Client: My target is a bacterial protein containing a polymerase beta nucleotidyltransferase domain. The site is a largely acidic, helical surface and the loops beside it.

The target sequence is: MKGSQAKILEKSRPQTSVLDYSREELVALLREKLAAHPDVVQAFLHGSVAGGRAGAWSDLDLIIVARTAEPFIERARAFFNILEIGIPADILVYTPDEFAAMRALTTGFWKGFRENHIQLV

My starting nanobody is: QVQLQESGGGLVQAGGSLRLSCAASGSVSGLGLVTWYRQAPGKQREWVATMPSNGKTNYASSVEGRFTLSRDNAKNTVYLQMNSLKPEDTAVYYCNLYVDSRSYWGQGTQVTVSS

Backbone model:
Amino acid sequence: MKGSQAKILEKSRPQTSVLDYSREELVALLREKLAAHPDVVQAFLHGSVAGGRAGAWSDLDLIIVARTAEPFIERARAFFNILEIGIPADILVYTPDEFAAMRALTTGFWKGFRENHIQLV
Amino acid sequence: QVQLQESGGGLVQAGGSLRLSCAASGSVSGLGLVTWYRQAPGKQREWVATMPSNGKTNYASSVEGRFTLSRDNAKNTVYLQMNSLKPEDTAVYYCNLYVDSRSYWGQGTQVTVSS
Repeated sequence: MKGSQAKILEKSRPQTSVLDYSREELVALLREKLAAHPDVVQAFLHGSVAGGRAGAWSDLDLIIVARTAEPFIERARAFFNILEIGIPADILVYTPDEFAAMRALTTGFWKGFRENHIQLV
Repeated sequence: QVQLQESGGGLVQAGGSLRLSCAASGSVSGLGLVTWYRQAPGKQREWVATMPSNGKTNYASSVEGRFTLSRDNAKNTVYLQMNSLKPEDTAVYYCNLYVDSRSYWGQGTQVTVSS
């Protein structure tokens, strides 16, 4: 199976991937993109990229804490400049009060976040 | 300590081409993550393109297909080839390198595209 289907192997990853960057390079670029957003008070990279377990198809998993009046489902739209690097991103935006409440939850998501994340802002 | 010098800017008619260079000197261990930004008068700085040290270059949608970012590691130099230039490409262009956990900026080079 290995190497016998080079054309298939060429399509086994996305055109742009987290693997195109070192983790440190991704963090540096994300910090620059977030600096364009003065309402952001904290931001975190988490998930497989933060944990060093990323594959070619991994998304950027971001939690952003910002002061905003927008409904939760519409908040991520403000951060489309992050998507310009060509890697899909899962962006969750909380207010400071919401984040304080959410990070205390015992669900698998928040347990995983507490165990492994990189603070961006 | 790394110093960056951009060059290659100038005045060009719409539809023309320019090639910008960003030469790194000093204690250079490599080019690292290369990013070009631009800033037009009265506007916020705009991301143009990024090339990670060992990966594929990504471009802003406004320049994709027209601009090509490349590097020459032997010369510690980054190039931005700009084709099919438009008046809205007029800006000061800045080269940024992130290497050895430090961010370095050039002083910028002016690009002016006349109609």

Consultant: The structures and outcomes here are all computed, not measured. Each mutant is compared with the reference, the best design so far. Mutated positions always belong to the binder, and their contact partners to the target.

At the start, the binder's CDR1 and CDR2 loops meet target Y21 and E25, CDR3 meets target E24, and the framework reaches target E32, K33 and E84.

Client: In CDR2, K56 hydrogen-bonds to the backbone of target Q15, and N58 to T16 and Y21. Does predicted binding get worse or better with K56→R + N58→Q?

Consultant: Most likely neither, so the reference stays. R56 forms a salt bridge with target D20 but lies near the positive R13. Q58 keeps the bond to T16 and loses Y21, while binder R45 loses its salt bridge to E32. Gains and losses may cancel.

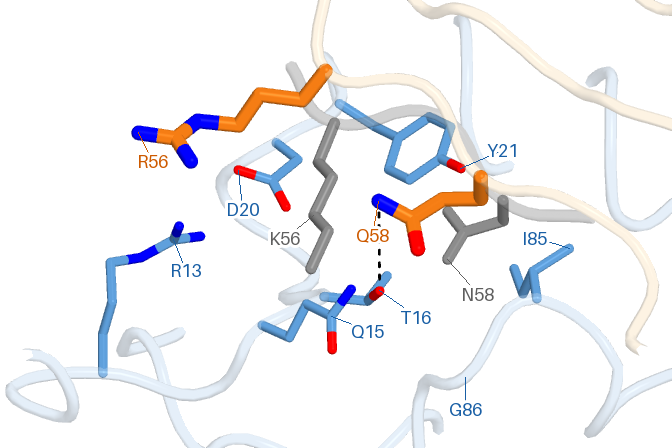
K56→R + N58→Q near target R13, T16, D20 and Y21, with old side chains gray, new ones orange and target residues blue. In every panel, a dashed line is a polar contact in that particular model; only those that persist from model to model count as bonds in the text.

Client: G32 in CDR1 only grazes target E25. Is G32→R + N58→D, which also changes the partner of T16 and Y21, an improvement or a regression?

Consultant: A large predicted regression, with no reliable placement of the binder. Aspartate may be repelled by nearby target E84, but either mutation could be responsible.

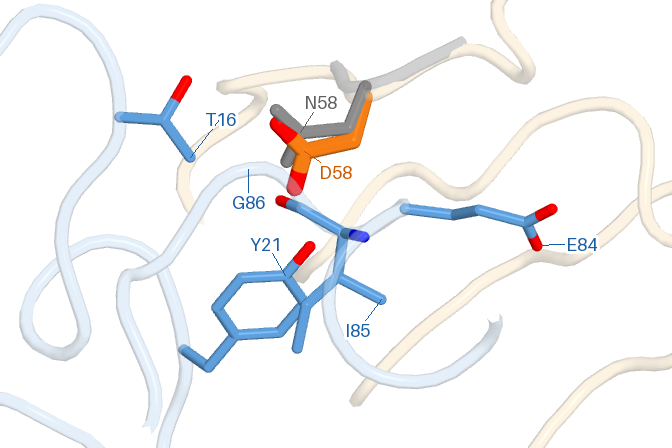
N58→D laid onto the reference pose, near target T16, Y21 and E84.

Client: P52 in CDR2 rests against target D20 and Y21, and K56 bonds to Q15. What does P52→H + K56→Y do to the strength of the complex?

Consultant: It is predicted to weaken it greatly, and no clear binding mode emerges. The aromatic rings may crowd the loop, which also gives up proline's rigidity and lysine's charge.

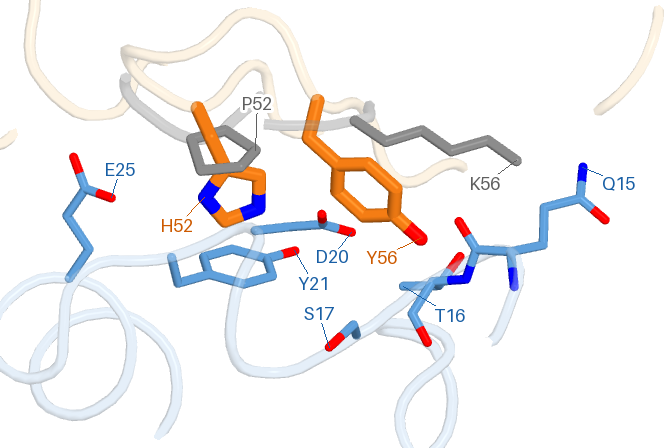
P52→H + K56→Y laid onto the reference pose, near target Q15, D20 and Y21.

Client: S53 in CDR2 hydrogen-bonds through backbone and side chain to target E25, which G32 brushes. Is binding worse or better with G32→R + S53→D?

Consultant: Much worse, the prediction says, and the arrangement is uncertain. Aspartate would put a negative charge against E25, a plausible cause, though R32 may contribute.

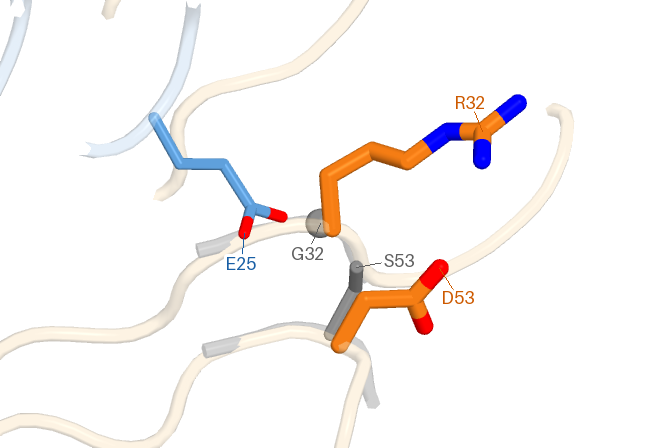
G32→R + S53→D laid onto the reference pose, beside target E25.

Client: Is N58→V alone, replacing the side chain bonded to target T16 and Y21, an improvement or a regression?

Consultant: A predicted regression, without a dependable structure. Valine's side chain cannot make those hydrogen bonds, which seems costly in this sequence background.

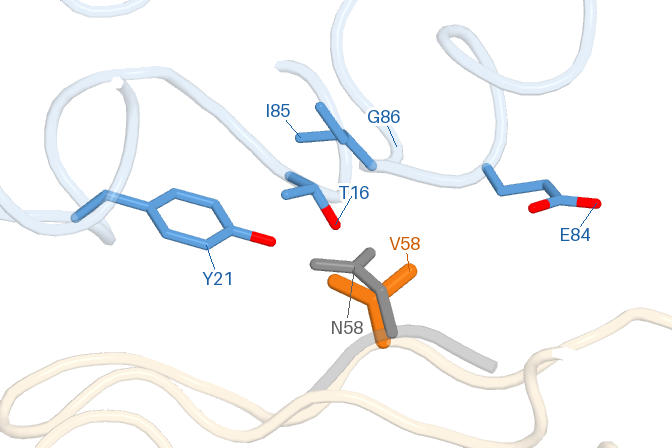
N58→V near target T16, Y21 and G86.

Client: What does K56→Q, at the contact with target Q15's backbone, do to the complex?

Consultant: It is expected to weaken it, and the binder's position is unresolved. Glutamine can still donate hydrogen bonds, so the missing positive charge near target D20 may matter. That fits arginine being tolerated alongside Q58.

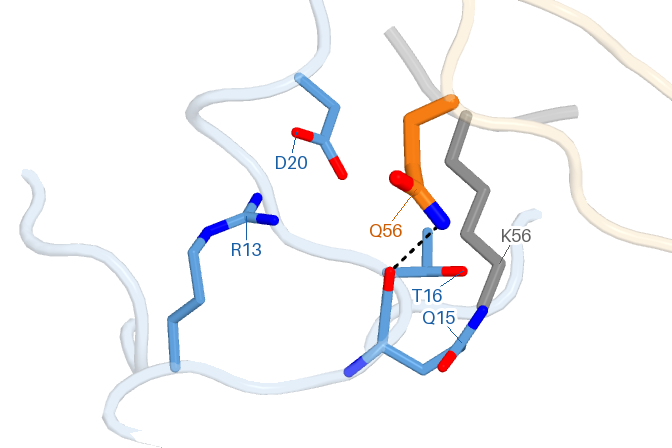
K56→Q near target R13, Q15 and D20.

Client: In CDR1, L33 lies against target Y21 and E25, and T35 just reaches L29. Does binding get worse or better with L33→R + T35→R?

Consultant: Far worse in the prediction, with no convincing fit. Although the surface is acidic, these long, charged side chains probably suit the greasy patch around target L29 poorly.

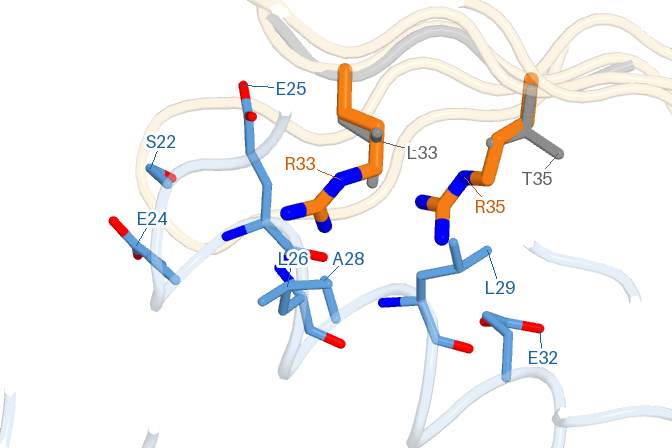
L33→R + T35→R laid onto the reference pose, near target E25, A28 and L29.

Client: S101 in CDR3 hydrogen-bonds to target E24, as N58 does to T16 and Y21. Is N58→K + S101→G a step forward or back?

Consultant: A long step back, as modelled, leaving no trustworthy contacts to inspect. Glycine removes the hydroxyl that meets E24, and lysine may fit poorly at 58, but their effects cannot be separated.

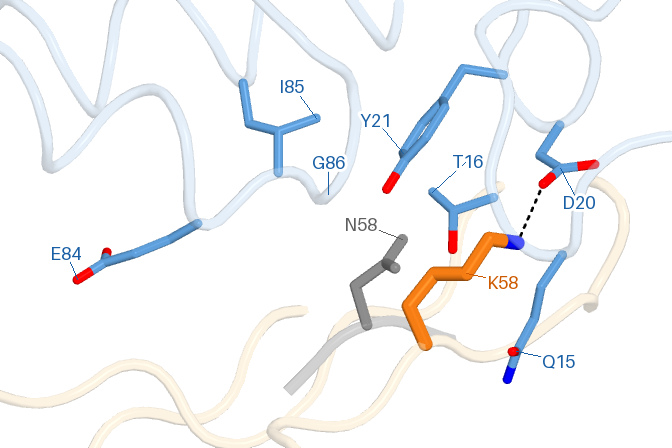
N58→K near target T16, Y21 and E84.

Client: G32 hardly meets target E25, and S103 in CDR3 has no lasting contact. What does G32→L + S103→Y do to the complex?

Consultant: It is predicted to strengthen it, and this mutant becomes the reference. L32 nestles against target E24 and E25. Y103 lies on target A28 and E32 and hydrogen-bonds to A28's backbone. Binder L33 trades Y21 for A28 and L29, framework Y37 gains a bond to E32, and P52 leaves D20.

Larger side chains apparently cover unused helix surface, though neither mutation can take sole credit. Even glutamate has a hydrocarbon stretch for leucine to rest on.

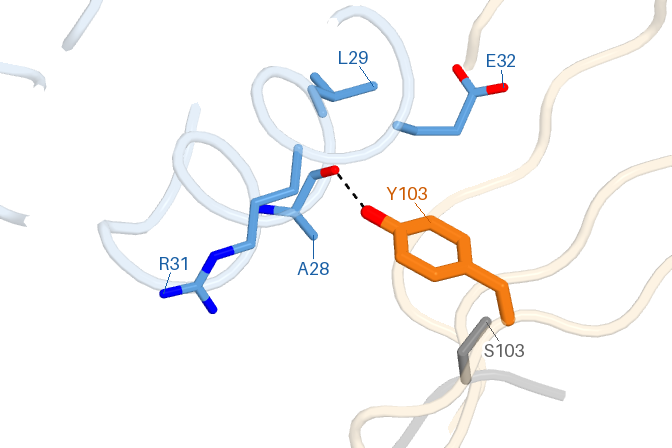
S103→Y near target A28, L29 and E32.

Client: N54 in CDR2 hydrogen-bonds to target D20's backbone, and S101 to E24. Is binding worse or better with N54→R + S101→D?

Consultant: Much worse, by prediction. R54 only skims target E25, D101 has no stable partner, and binder Y98 loses its bond to E24. Binder K56 also loses the salt bridge to D20 that it has in this reference. Repulsion between D101 and target E24 could be part of the cause.

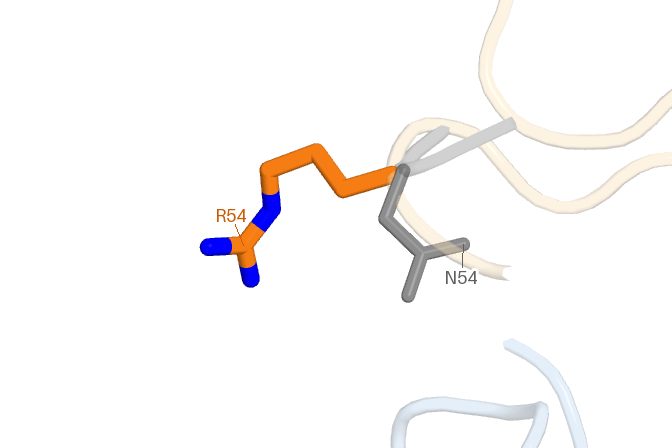
N54→R, with the old binder laid onto the new pose and no target residue close enough to draw.

Client: Is N54→S, at that same D20 backbone contact, an improvement or a regression?

Consultant: A predicted improvement, and it is carried forward. S54 keeps the bond, and binder T50 now touches target L29. Some contacts go, including binder L33's with A28 and K56's salt bridge. A smaller donor may fit the loop more easily, but the contacts do not clearly explain the gain.

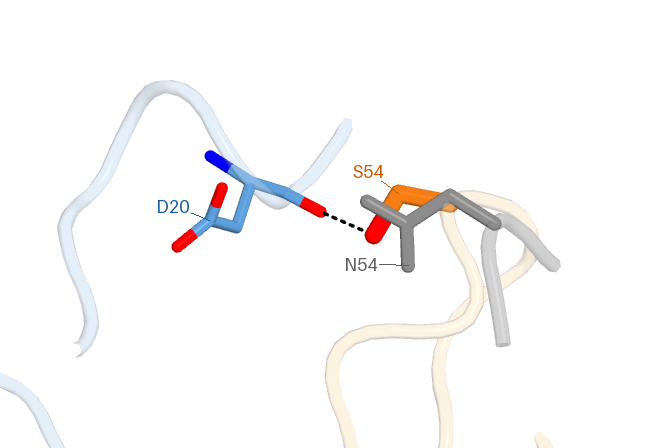
N54→S beside target D20.

Client: P52 now rests on target Y21. What does P52→M do to the strength of the complex?

Consultant: It weakens it sharply in the prediction, which settles on no firm pose. Proline's compact ring may shape CDR2, consistent with the earlier mutant carrying histidine here.

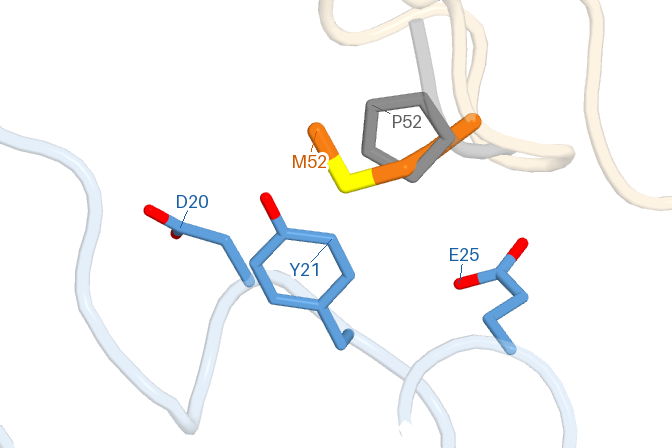
P52→M near target D20, Y21 and E25.

Client: L33 sits against target E25 and L29. Does binding get worse or better with L33→F?

Consultant: It is expected to get much worse. F33 touches target A28 and L29 but leaves E25, and binder T50 loses L29. Binder Y37 gains packing against E32 and K56 regains its salt bridge, yet these do not compensate. The ring may be too bulky here.

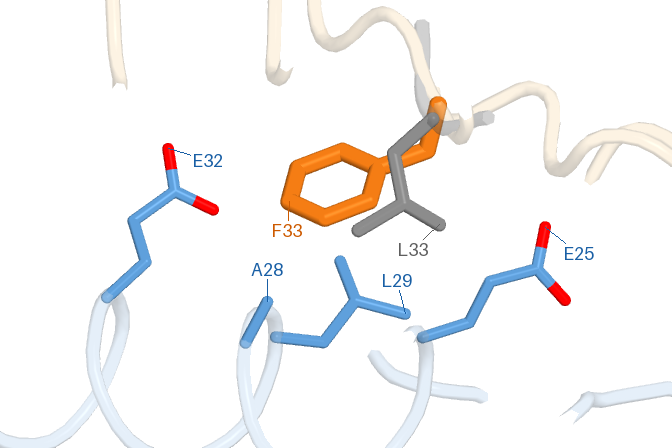
L33→F near target E25, A28 and L29.

Client: T50 in CDR2 leans on target L29. Is T50→D an improvement or a regression?

Consultant: A large computed regression, with the docking left in doubt. Burying a charge against leucine is probably costly, and target E84 nearby could repel it.

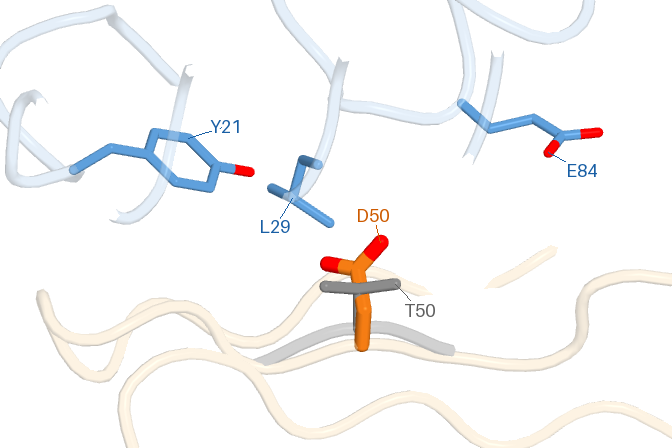
T50→D laid onto the reference pose, near target Y21, L29 and E84.

Client: L32 covers target E24 and E25, and L33 covers E25 and L29. What does L32→K + L33→W do to the complex?

Consultant: It is predicted to weaken it severely, and no credible arrangement appears. Tryptophan may crowd the helix, as phenylalanine seems to, while any attraction between lysine and the glutamates looks insufficient.

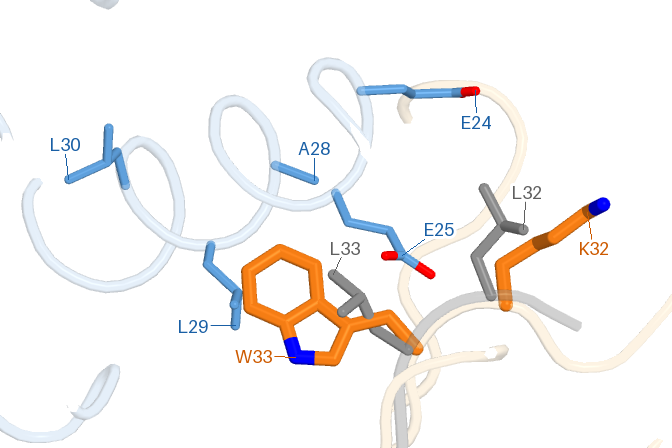
L32→K + L33→W laid onto the reference pose, near target E24, E25 and L29.

Client: T35 has no consistent target contact in this reference. Is binding worse or better with T35→V?

Consultant: Worse, going by the prediction. V35 makes only glancing contact with target L29, and binder K56 regains its salt bridge to D20. Neither explains the loss; perhaps threonine's hydroxyl helps within the nanobody.

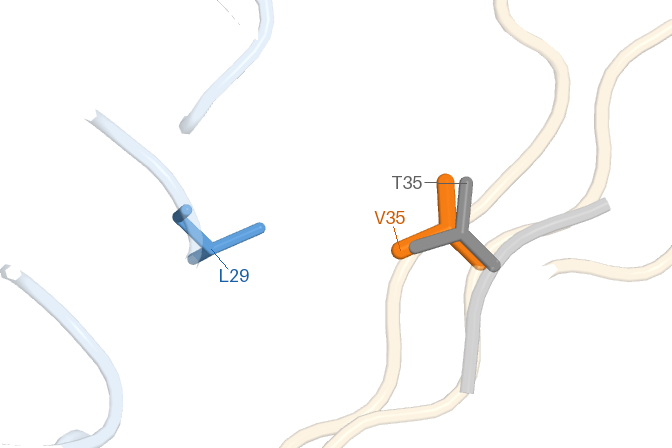
T35→V beside target L29.

Client: V34 in CDR1 has no regular partner, while N58 hydrogen-bonds to target T16, Y21 and the backbone of I85. Is V34→G + N58→V an improvement or a regression?

Consultant: A predicted improvement, making this the reference. V58 fits against target T16 and G86, while G34 makes no steady contact. Binder S54 gains packing against D20, and T50 loses L29. Since N58→V alone hurts the starting design, its effect seems to depend on G34, the mutations already adopted, or both.

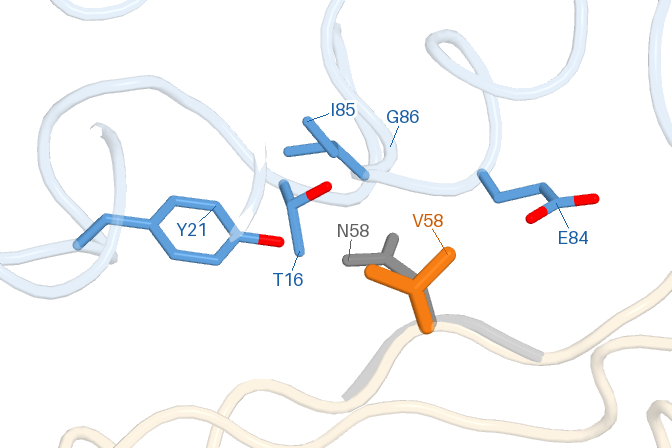
N58→V near target T16, Y21 and G86, with the old binder laid onto the new pose.

Client: Which design is best overall?

Consultant: The one carrying G32→L + V34→G + N54→S + N58→V + S103→Y. It is predicted to bind far better than the start, with a confidently modelled interface.

Its sequence is: QVQLQESGGGLVQAGGSLRLSCAASGSVSGLLLGTWYRQAPGKQREWVATMPSSGKTVYASSVEGRFTLSRDNAKNTVYLQMNSLKPEDTAVYYCNLYVDSRYYWGQGTQVTVSS

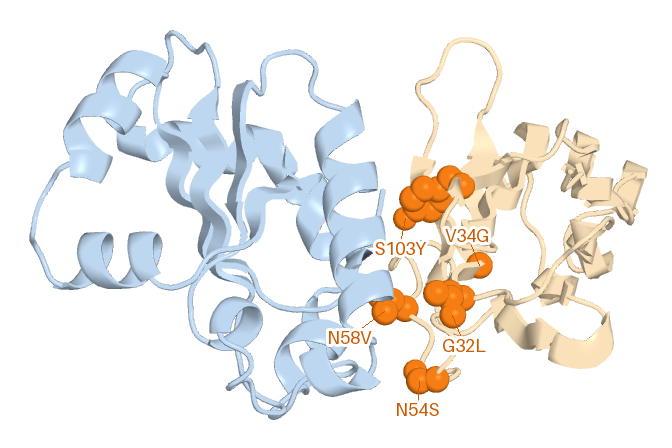
The whole final complex, with the target pale blue, the binder pale orange and side chains that differ from the start as orange spheres.

Client: What does this target want from a binder?

Consultant: The predictions favor uncharged side chains covering the target helix from E24 to E32: leucines at binder positions 32 and 33, and tyrosines at 98 and 103. They favor small hydrogen-bond donors at the acidic residues, with binder S53 meeting E25, S54 the D20 backbone, and S101 meeting E24.

In CDR2 they favor proline at 52 against target Y21 and a positive residue at 56 near Q15 and D20. Valine suits 58 only in the later background that includes G34. Framework Y37 and W47 complete the interface at target K33 and E84.

They disfavor large aromatics at binder 33 and replacing P52 or T35. Every mutant adding aspartate, at 50, 53, 58 or 101, fares much worse, but so does every one adding a positive charge at 32, 33, 35, 54 or 58. Most of those mutations come in pairs, so individual blame is uncertain. Overall, the predictions favor close fit and neutral hydrogen bonds over extra charge.